Interviewer: What does the starting design look like, and how does it sit? Here are the sequences.

The target, a GIY-YIG domain-containing protein from Rhodospirillales, possibly just one domain of it: MAAAPPHKPGTVARPRRRGPALPDAGADEPAPEGLPPGRFIRDAGQAPDSPGAYLLLITLPAPLRVVLPRRAEVTLPPGRLLYAGSARGPGGLRARLARHLRTEKTPHWHIDRVTLAGTVQGAWVFPGGDECALVAALAHLRVPLPGFGSTDCRGCVSHLLAWPVEDGEL

The starting design, a 76-residue minibinder: NEEERRRREIFRALGFLDDLLAMQELGAPDEKIMRHLRAYAARNPDMPLLREYTDDAKKLKELFDKYEEMAREYRR

Modelled complex:
């Protein structure tokens, strides 16, 4: 029964297979170089309710001043920022991403100030994944604010990365 | 130290409760939500406020707001 040779076939997934021509918003979002394969979602309901890691895509329209405890103030650059996080609480990836996508919320975590000042375009989701592995895969990207979001991770300089537009124009 | 430990406890609880509120917003059954809260309260006996709210999912927002207020005291 569970071996499921006939009912498990990836053939059912074929119509949804990575057709770059498919108008699926999640399938069309270009990923940063080095990122493991993941599905881009723009709505929390598209995420599973299981635990995993995610990479938020945030566009910041203007420079943002951020102060962390015991740190000098840093100005985050405008443009694209990436934030690597995990969802290990109740409701999994779906619940955690619903918070990040809300445009009205009282900020409690440092990431909230960034997501409220910018626009969360969506997130790549990695069920069962590890957010520190995402940061490691993106080690070539610049770190505008060391120590951001990495308190529980010993090997990461920061979970917030800058991902500038290659052309630099609008 | 004791103040820093309490701060971490408050923010951890706030994050947990926010995840429960998100589940509620997304339509998860009340009994599933309350099961999570009861389990969390059992694991955290030093947070007696949690136990006061394990009976009614309609009060979840009120519990979150209480932790939000506590968290505000540590943000300054």
């Amino acid at each position: 029964m569970a071996a499921a040779p006939p009912h498990k076939p990836g053939t059912v997934a074929r119509p949804r297979r990575r057709g770059p021509a498919l108008p699926d918003a999640g399938a069309d979002e270009p990923a940063p170089e080095g990122l493991p394969p993941g599905r881009f979602i723009r709505d929390a309901g598209q995420a599973p309710d299981s635990p995993g890691a995610y990479l938020l895509l945030i566009t910041l329209p203007a420079p943002l001043r951020v102060v962390l405890p015991r740190r000098a103030e840093v100005t985050l650059p405008p443009g694209r920022l990436l934030y690597a996080g995990s969802a290990r609480g109740p409701g999994g990836l779906r619940a955690r991403l619903a918070r990040h996508l809300r445009t009205e919320k009282t900020p409690h975590w440092h990431i909230d100030r960034v997501t409220l000042a910018g626009t969360v375009q969506g997130a790549w989701v990695f069920p069962g994944g590890d957010e520190c592995a995402l940061v490691a895969a993106l080690a070539h990207l610049r770190v505008p604010l060391p120590g951001f979001g990495s308190t529980d991770c010993r090997g990461c300089v920061s979970h917030l990365l800058a991902w500038p537009v290659e052309d630099g124009e609008l | 130290n004791e103040e820093e430990r309490r701060r971490r406890e408050i923010f951890r609880a706030l994050g947990f409760l926010d995840d429960l509120l998100a589940m509620q917003e997304l339509g998860a059954p009340d009994e599933k939500i309350m099961r999570h809260l009861r389990a969390y309260a059992a694991r955290n006996p030093d947070m007696p406020l949690l136990r006061e709210y394990t009976d009614d999912a309609k009060k979840l927002k009120e519990l979150f707001d209480k932790y939000e207020e506590m968290a505000r005291e540590y943000r300054r």

Designer: All the structures and binding effects we discuss are computed by structure prediction, and none is measured. The binder lays its first helix across the target's P90 loop and the arginine-rich stretch from R94 to R102. Its second helix also reaches P90, and its fourth meets the target loop around H108. Each mutant is compared with the baseline, the best design so far.

Interviewer: Take L26S. The binder's L26, in the first helix, rests against the target's R94. What happens?

Designer: Predicted affinity falls sharply, and the mutant has no reliable placement on the target. Arginine has a hydrocarbon stem beneath its charged tip, and serine is probably too short and polar to cover it as leucine does.

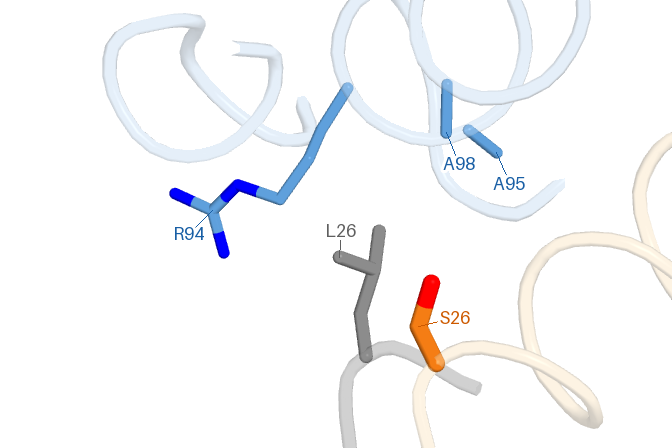
L26S beside target R94, A95 and A98, with the old side chain gray, the new one orange and target residues blue. Throughout, dashed lines are the polar contacts of just the one model drawn; the text goes by what most predictions agree on, which may be fewer bonds.

Interviewer: What about F16K with L26K? The binder's F16, also in the first helix, lies against the target's P90.

Designer: A large predicted loss, with no dependable pose. Two hydrophobic side chains become positive ones near a surface full of arginines, so repulsion is plausible, though I can't divide the blame.

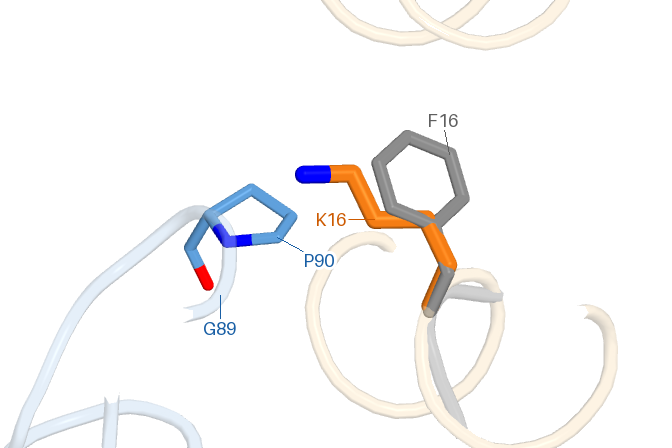
F16K near target G89 and P90, with the mutant laid onto the baseline's pose.

Interviewer: Suppose L26Y is paired with L14S, at a first-helix leucine that contacts the target's H108.

Designer: That is predicted to be severely damaging, and the docking becomes uncertain. Serine may leave the histidine ring uncovered, tyrosine may fit poorly beside R94, or both.

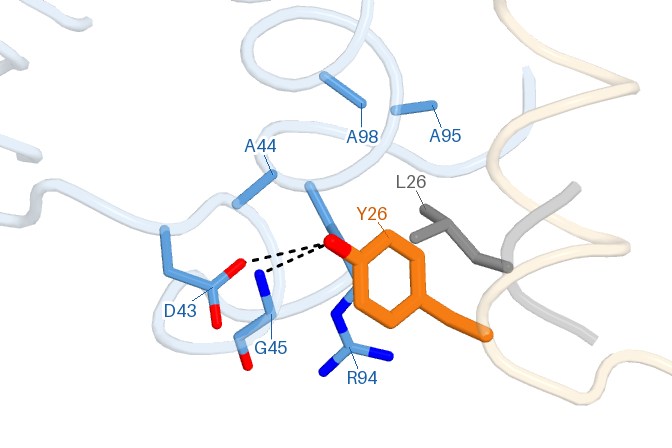
L26Y with target D43, A44, G45, R94, A95 and A98.

Interviewer: And L26A alone, keeping a nonpolar side chain opposite R94?

Designer: Predicted affinity is far lower, again without a trustworthy pose. Alanine suits a helix and adds no polarity, so I infer that this position needs leucine's reach as well as its greasiness.

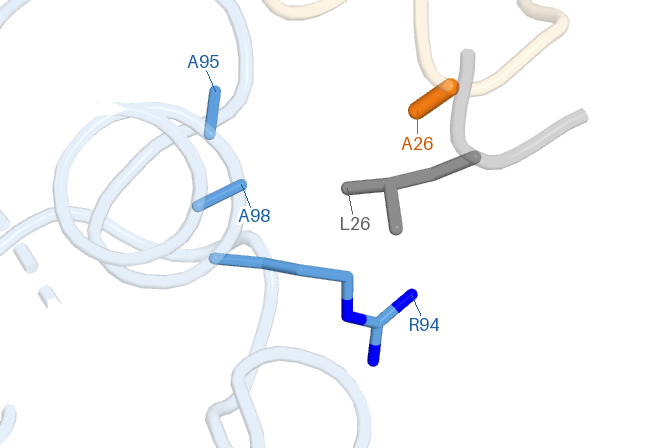
L26A next to target R94, A95 and A98.

Interviewer: How does F16Q with E25L fare? One changes the ring against P90, the other a first-helix glutamate that forms a salt bridge with the target's R102.

Designer: The pair is predicted to be strongly deleterious, and no convincing complex emerges. Leucine cannot pair with arginine's charge, and glutamine offers proline no ring to lie against. Either could account for it.

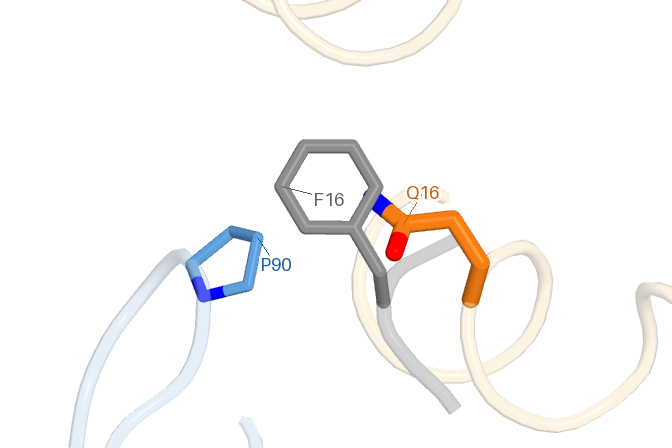
F16Q beside target P90.

Interviewer: Now F16H with R75Q. Besides F16 on P90, that involves the binder's R75, in the fourth helix, which hydrogen-bonds to the target's H108 and the backbone of P107.

Designer: Predicted affinity rises, and this becomes the baseline. H16 still lies against P90, while Q75 only grazes P107 and H108, so the contacts don't explain the gain. Histidine preserves a flat ring, and dropping an arginine may ease the approach to a positive surface, but neither edit can be credited alone.

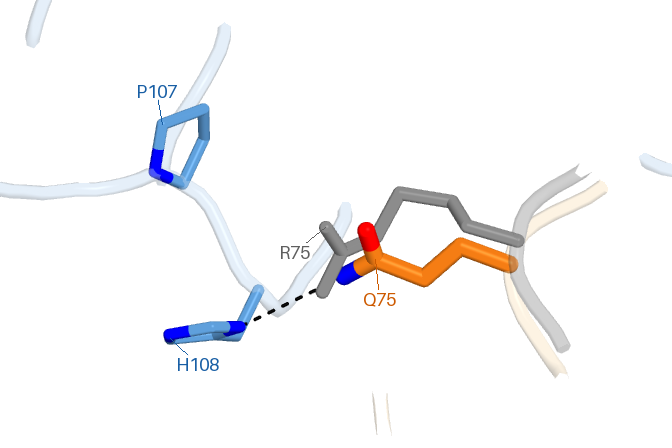
R75Q with target P107 and H108.

Interviewer: On that baseline, what do A22V and L26Y do together? The binder's A22 sits against the target's A95, one helical turn from L26 on R94.

Designer: They give a predicted loss. V22 touches A95 and A98, and Y26 touches G45 and R94. However, the baseline's salt bridges from binder E25 to target R102 and from binder K32 to target D49 both disappear. The added bulk may shift the binder enough to separate those pairs.

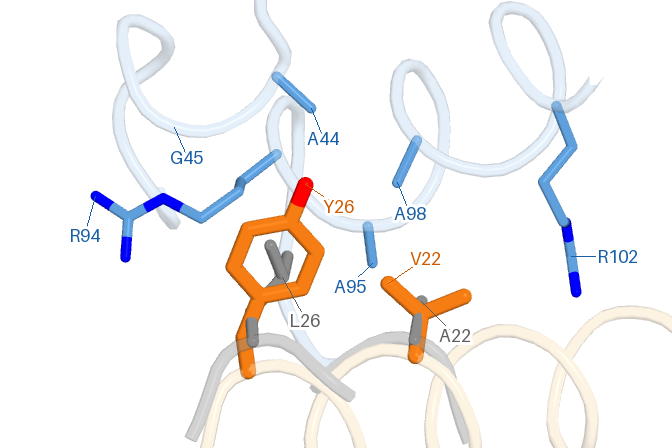
L26Y and A22V among target A44, G45, R94, A95, A98 and R102.

Interviewer: What about E25K by itself, at the glutamate paired with R102?

Designer: Predicted affinity is lower. K25 sits close to R102, putting two positive charges where there was an attractive pair. As a lone edit, it gives good reason to think that the charge here matters.

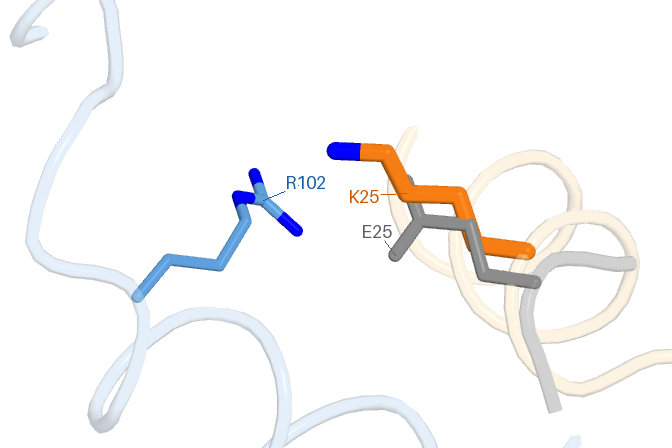
E25K beside target R102.

Interviewer: Consider L20Y with E68V. The binder's L20 contacts P90, and E68, in its fourth helix, leans on H108 and hydrogen-bonds to it.

Designer: Predicted affinity drops steeply, leaving no pose I would trust. Valine cannot make that hydrogen bond, and tyrosine may crowd the proline loop. This mutant doesn't separate the two effects.

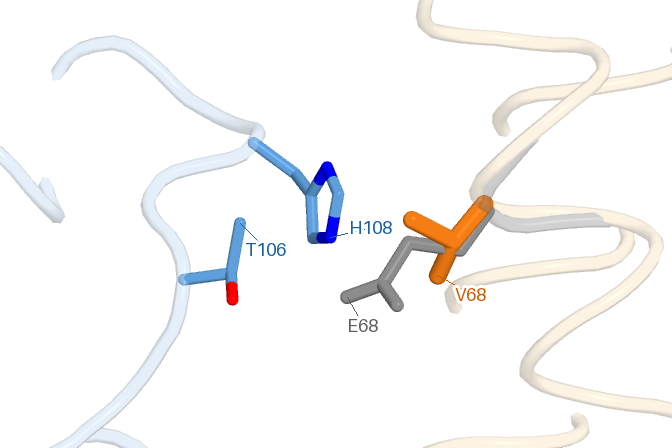
E68V near target T106 and H108, with the mutant laid onto the baseline's pose.

Interviewer: And L14F with E25L? In this baseline L14 touches the target's H108 and W109, and E25 pairs with R102.

Designer: The combination is predicted to be highly damaging, and its placement is unresolved. Both mutants carrying E25L fare badly, which fits a need for the salt bridge. Each has another edit, though, and here phenylalanine might fit awkwardly against the target's rings.

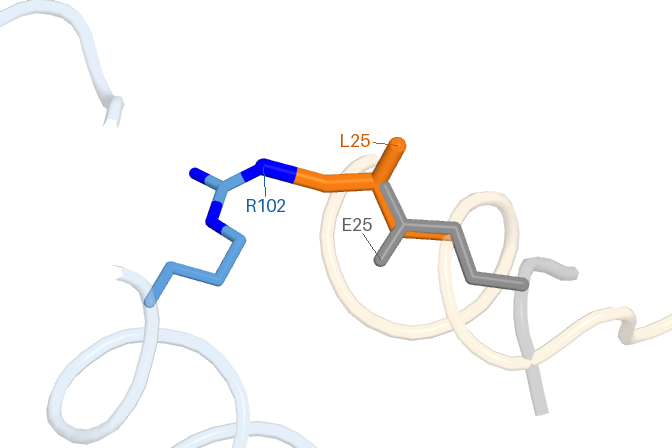
E25L next to target R102.

Interviewer: What if H16D and L26D put acids at the positions touching P90 and R94?

Designer: The result is a large predicted loss, with no settled binding mode. Negative charge might seem to suit this target, but these positions supply a ring and a hydrocarbon surface. Aspartate offers neither, and is also a relatively poor helix former.

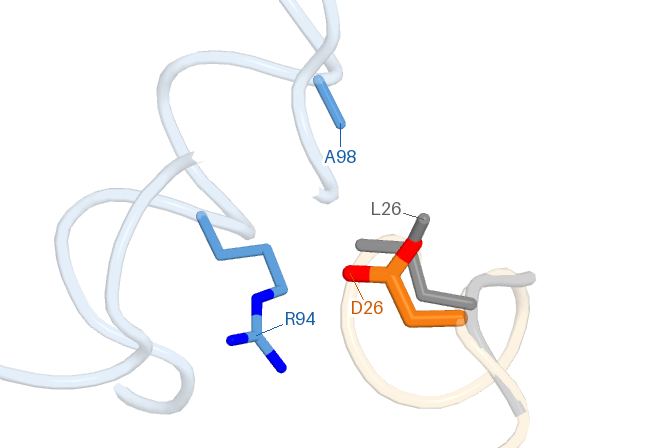
L26D near target R94 and A98, with the mutant laid onto the baseline's pose.

Interviewer: Then there is G15E. The binder's G15, in the first helix, makes only glancing contact with the target's R96 and W109.

Designer: This is predicted to be beneficial, and it joins F16H and R75Q in the baseline. E15 lies against R96 and W109 and forms a salt bridge with R96. It seems to fill vacant space while delivering a complementary charge. Replacing flexible glycine may also steady the helix.

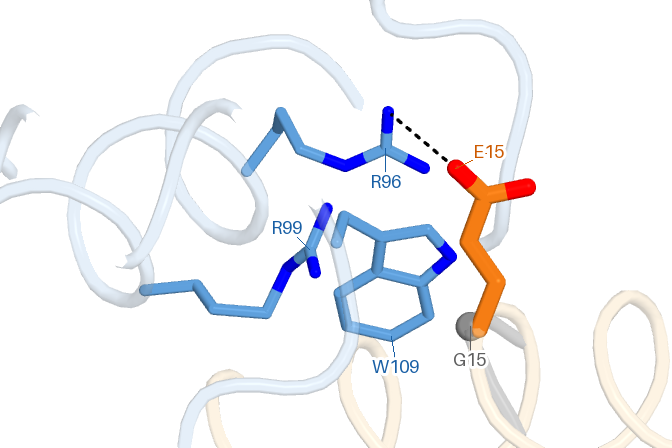
G15E with target R96, R99 and W109.

Interviewer: What does N1S do? That is the binder's first residue, in a loop with no consistent target contact.

Designer: It is predicted to be neutral and isn't carried forward. Serine stays clear of the target too, so there is probably little to gain or lose.

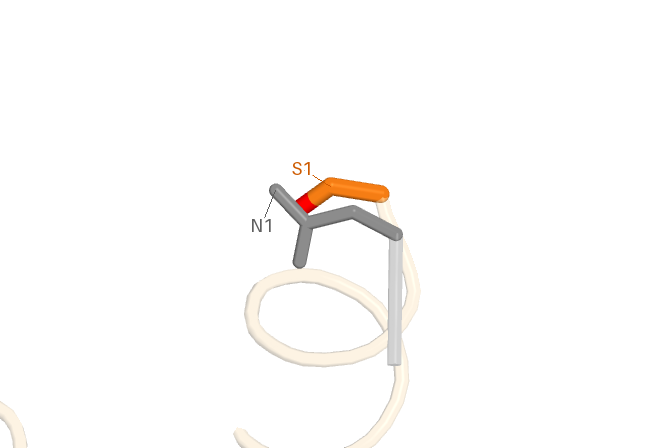
N1S, with no target residue near enough to draw.

Interviewer: How about D19P with E25K? The binder's D19 touches P90 and forms a salt bridge with R96, while E25 pairs with R102.

Designer: Predicted affinity falls a long way, and the binder has no credible position. E25K alone was already a predicted loss on the previous baseline. Proline probably compounds it, removing another acid and disrupting backbone hydrogen bonding in the middle of the main binding helix.

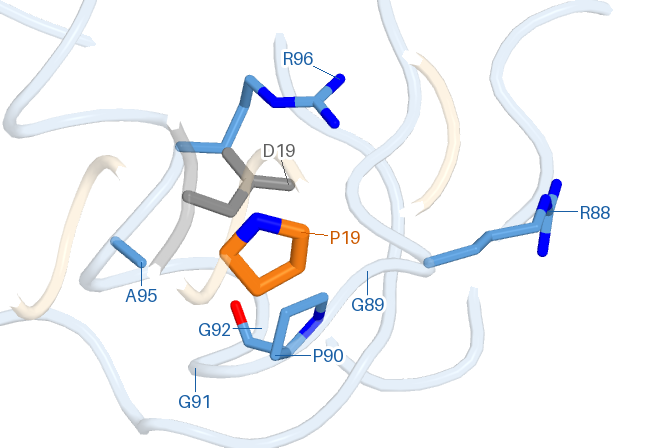
D19P near target R88 through G92, A95 and R96, with the mutant laid onto the baseline's pose.

Interviewer: And D18A? The binder's D18 rests against the target's R99 and makes salt bridges to both R99 and R102.

Designer: That edit is predicted to be deleterious. A18 only brushes R99 and W109, and the salt bridges are gone. Alanine's liking for helices apparently cannot make up for losing a carboxylate shared between arginines.

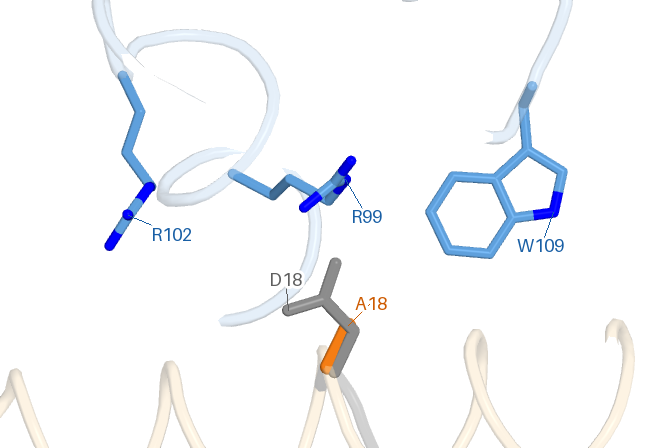
D18A with target R99, R102 and W109.

Interviewer: What follows from E15I, at the glutamate that lies against R96 and W109 and pairs with R96?

Designer: Predicted affinity is much lower. I15 keeps contact with W109 but loses R96. Filling the space left by glycine therefore seems insufficient, and the advantage probably lies in reaching the arginine with a negative charge. Isoleucine's branched shape may also fit less well.

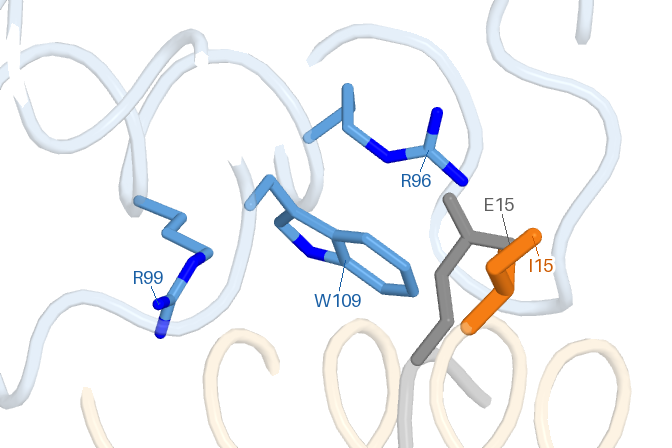
E15I beside target R96, R99 and W109.

Interviewer: Take L20F with L21V. L20 lies against P90, and the binder's L21 just skims R102.

Designer: They bring a large predicted loss. F20 still contacts P90, and V21 has no lasting contact with the target. Those modest differences don't explain so big a drop. A bulkier ring or a less helix-friendly valine might disturb the binder's own packing, but that is conjecture.

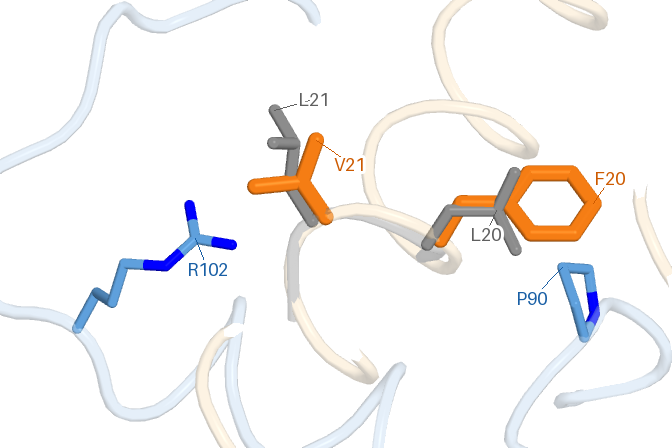
L20F and L21V with target P90 and R102.

Interviewer: What about L14V with D18N? In this baseline L14 contacts H108, and D18 pairs with R99 and R102.

Designer: Predicted affinity falls heavily. V14 still touches H108, N18 still touches R99, and binder E68 picks up contact with target T106, but the salt bridges from position 18 are lost. Asparagine resembles aspartate without the charge, so this agrees with D18A in suggesting that the acid matters. The shorter valine may contribute as well.

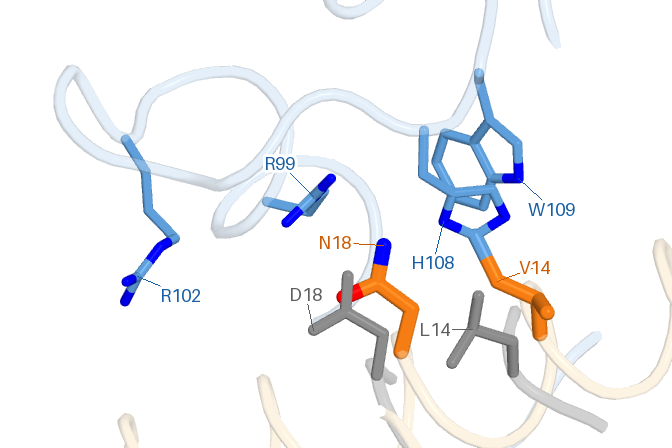
D18N and L14V among target R99, R102, H108 and W109.

Interviewer: Which design comes out best overall?

Designer: The one carrying G15E, F16H and R75Q. Its predicted affinity is far higher than the starting design's, and its interface is modelled with confidence.

Its sequence is: NEEERRRREIFRALEHLDDLLAMQELGAPDEKIMRHLRAYAARNPDMPLLREYTDDAKKLKELFDKYEEMAREYQR

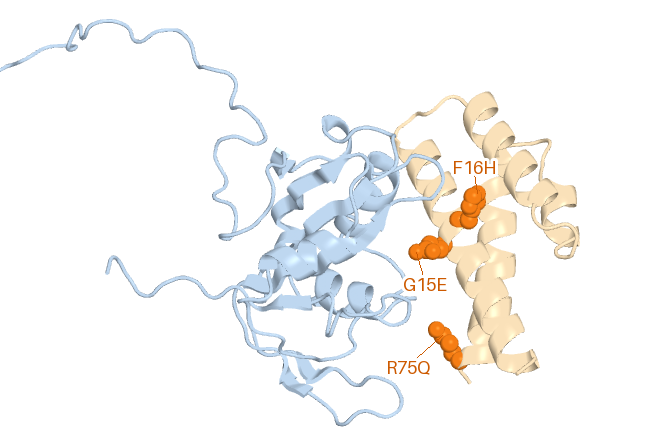
The whole final complex, with the target pale blue, the binder pale orange and the side chains that differ from the start as orange spheres.

Interviewer: So what does this target want from a binder?

Designer: The predictions favor a helix with acids placed to meet the target's arginines: E15 and D19 for R96, D18 for R99 and R102, and E25 for R102. Single edits support this at 15, 18 and 25. They also favor leucine at 26, against the target's R94 and A98, where both serine and alanine give large predicted losses.

Around the target's P90, the best design uses H16, L20, M23 and H36, with a small A22 against A95. Binder L14 and E68 meet target H108, and binder K32 pairs with target D49. These assignments are less certain, since those positions change only alongside others or not at all.

The predictions argue against neutralizing or reversing the acids, and against shrinking L26 or making it polar. More tentatively, they disfavor proline within the first helix, charge at 16, replacing L14 or E68, and extra bulk at 20, 22 or 26.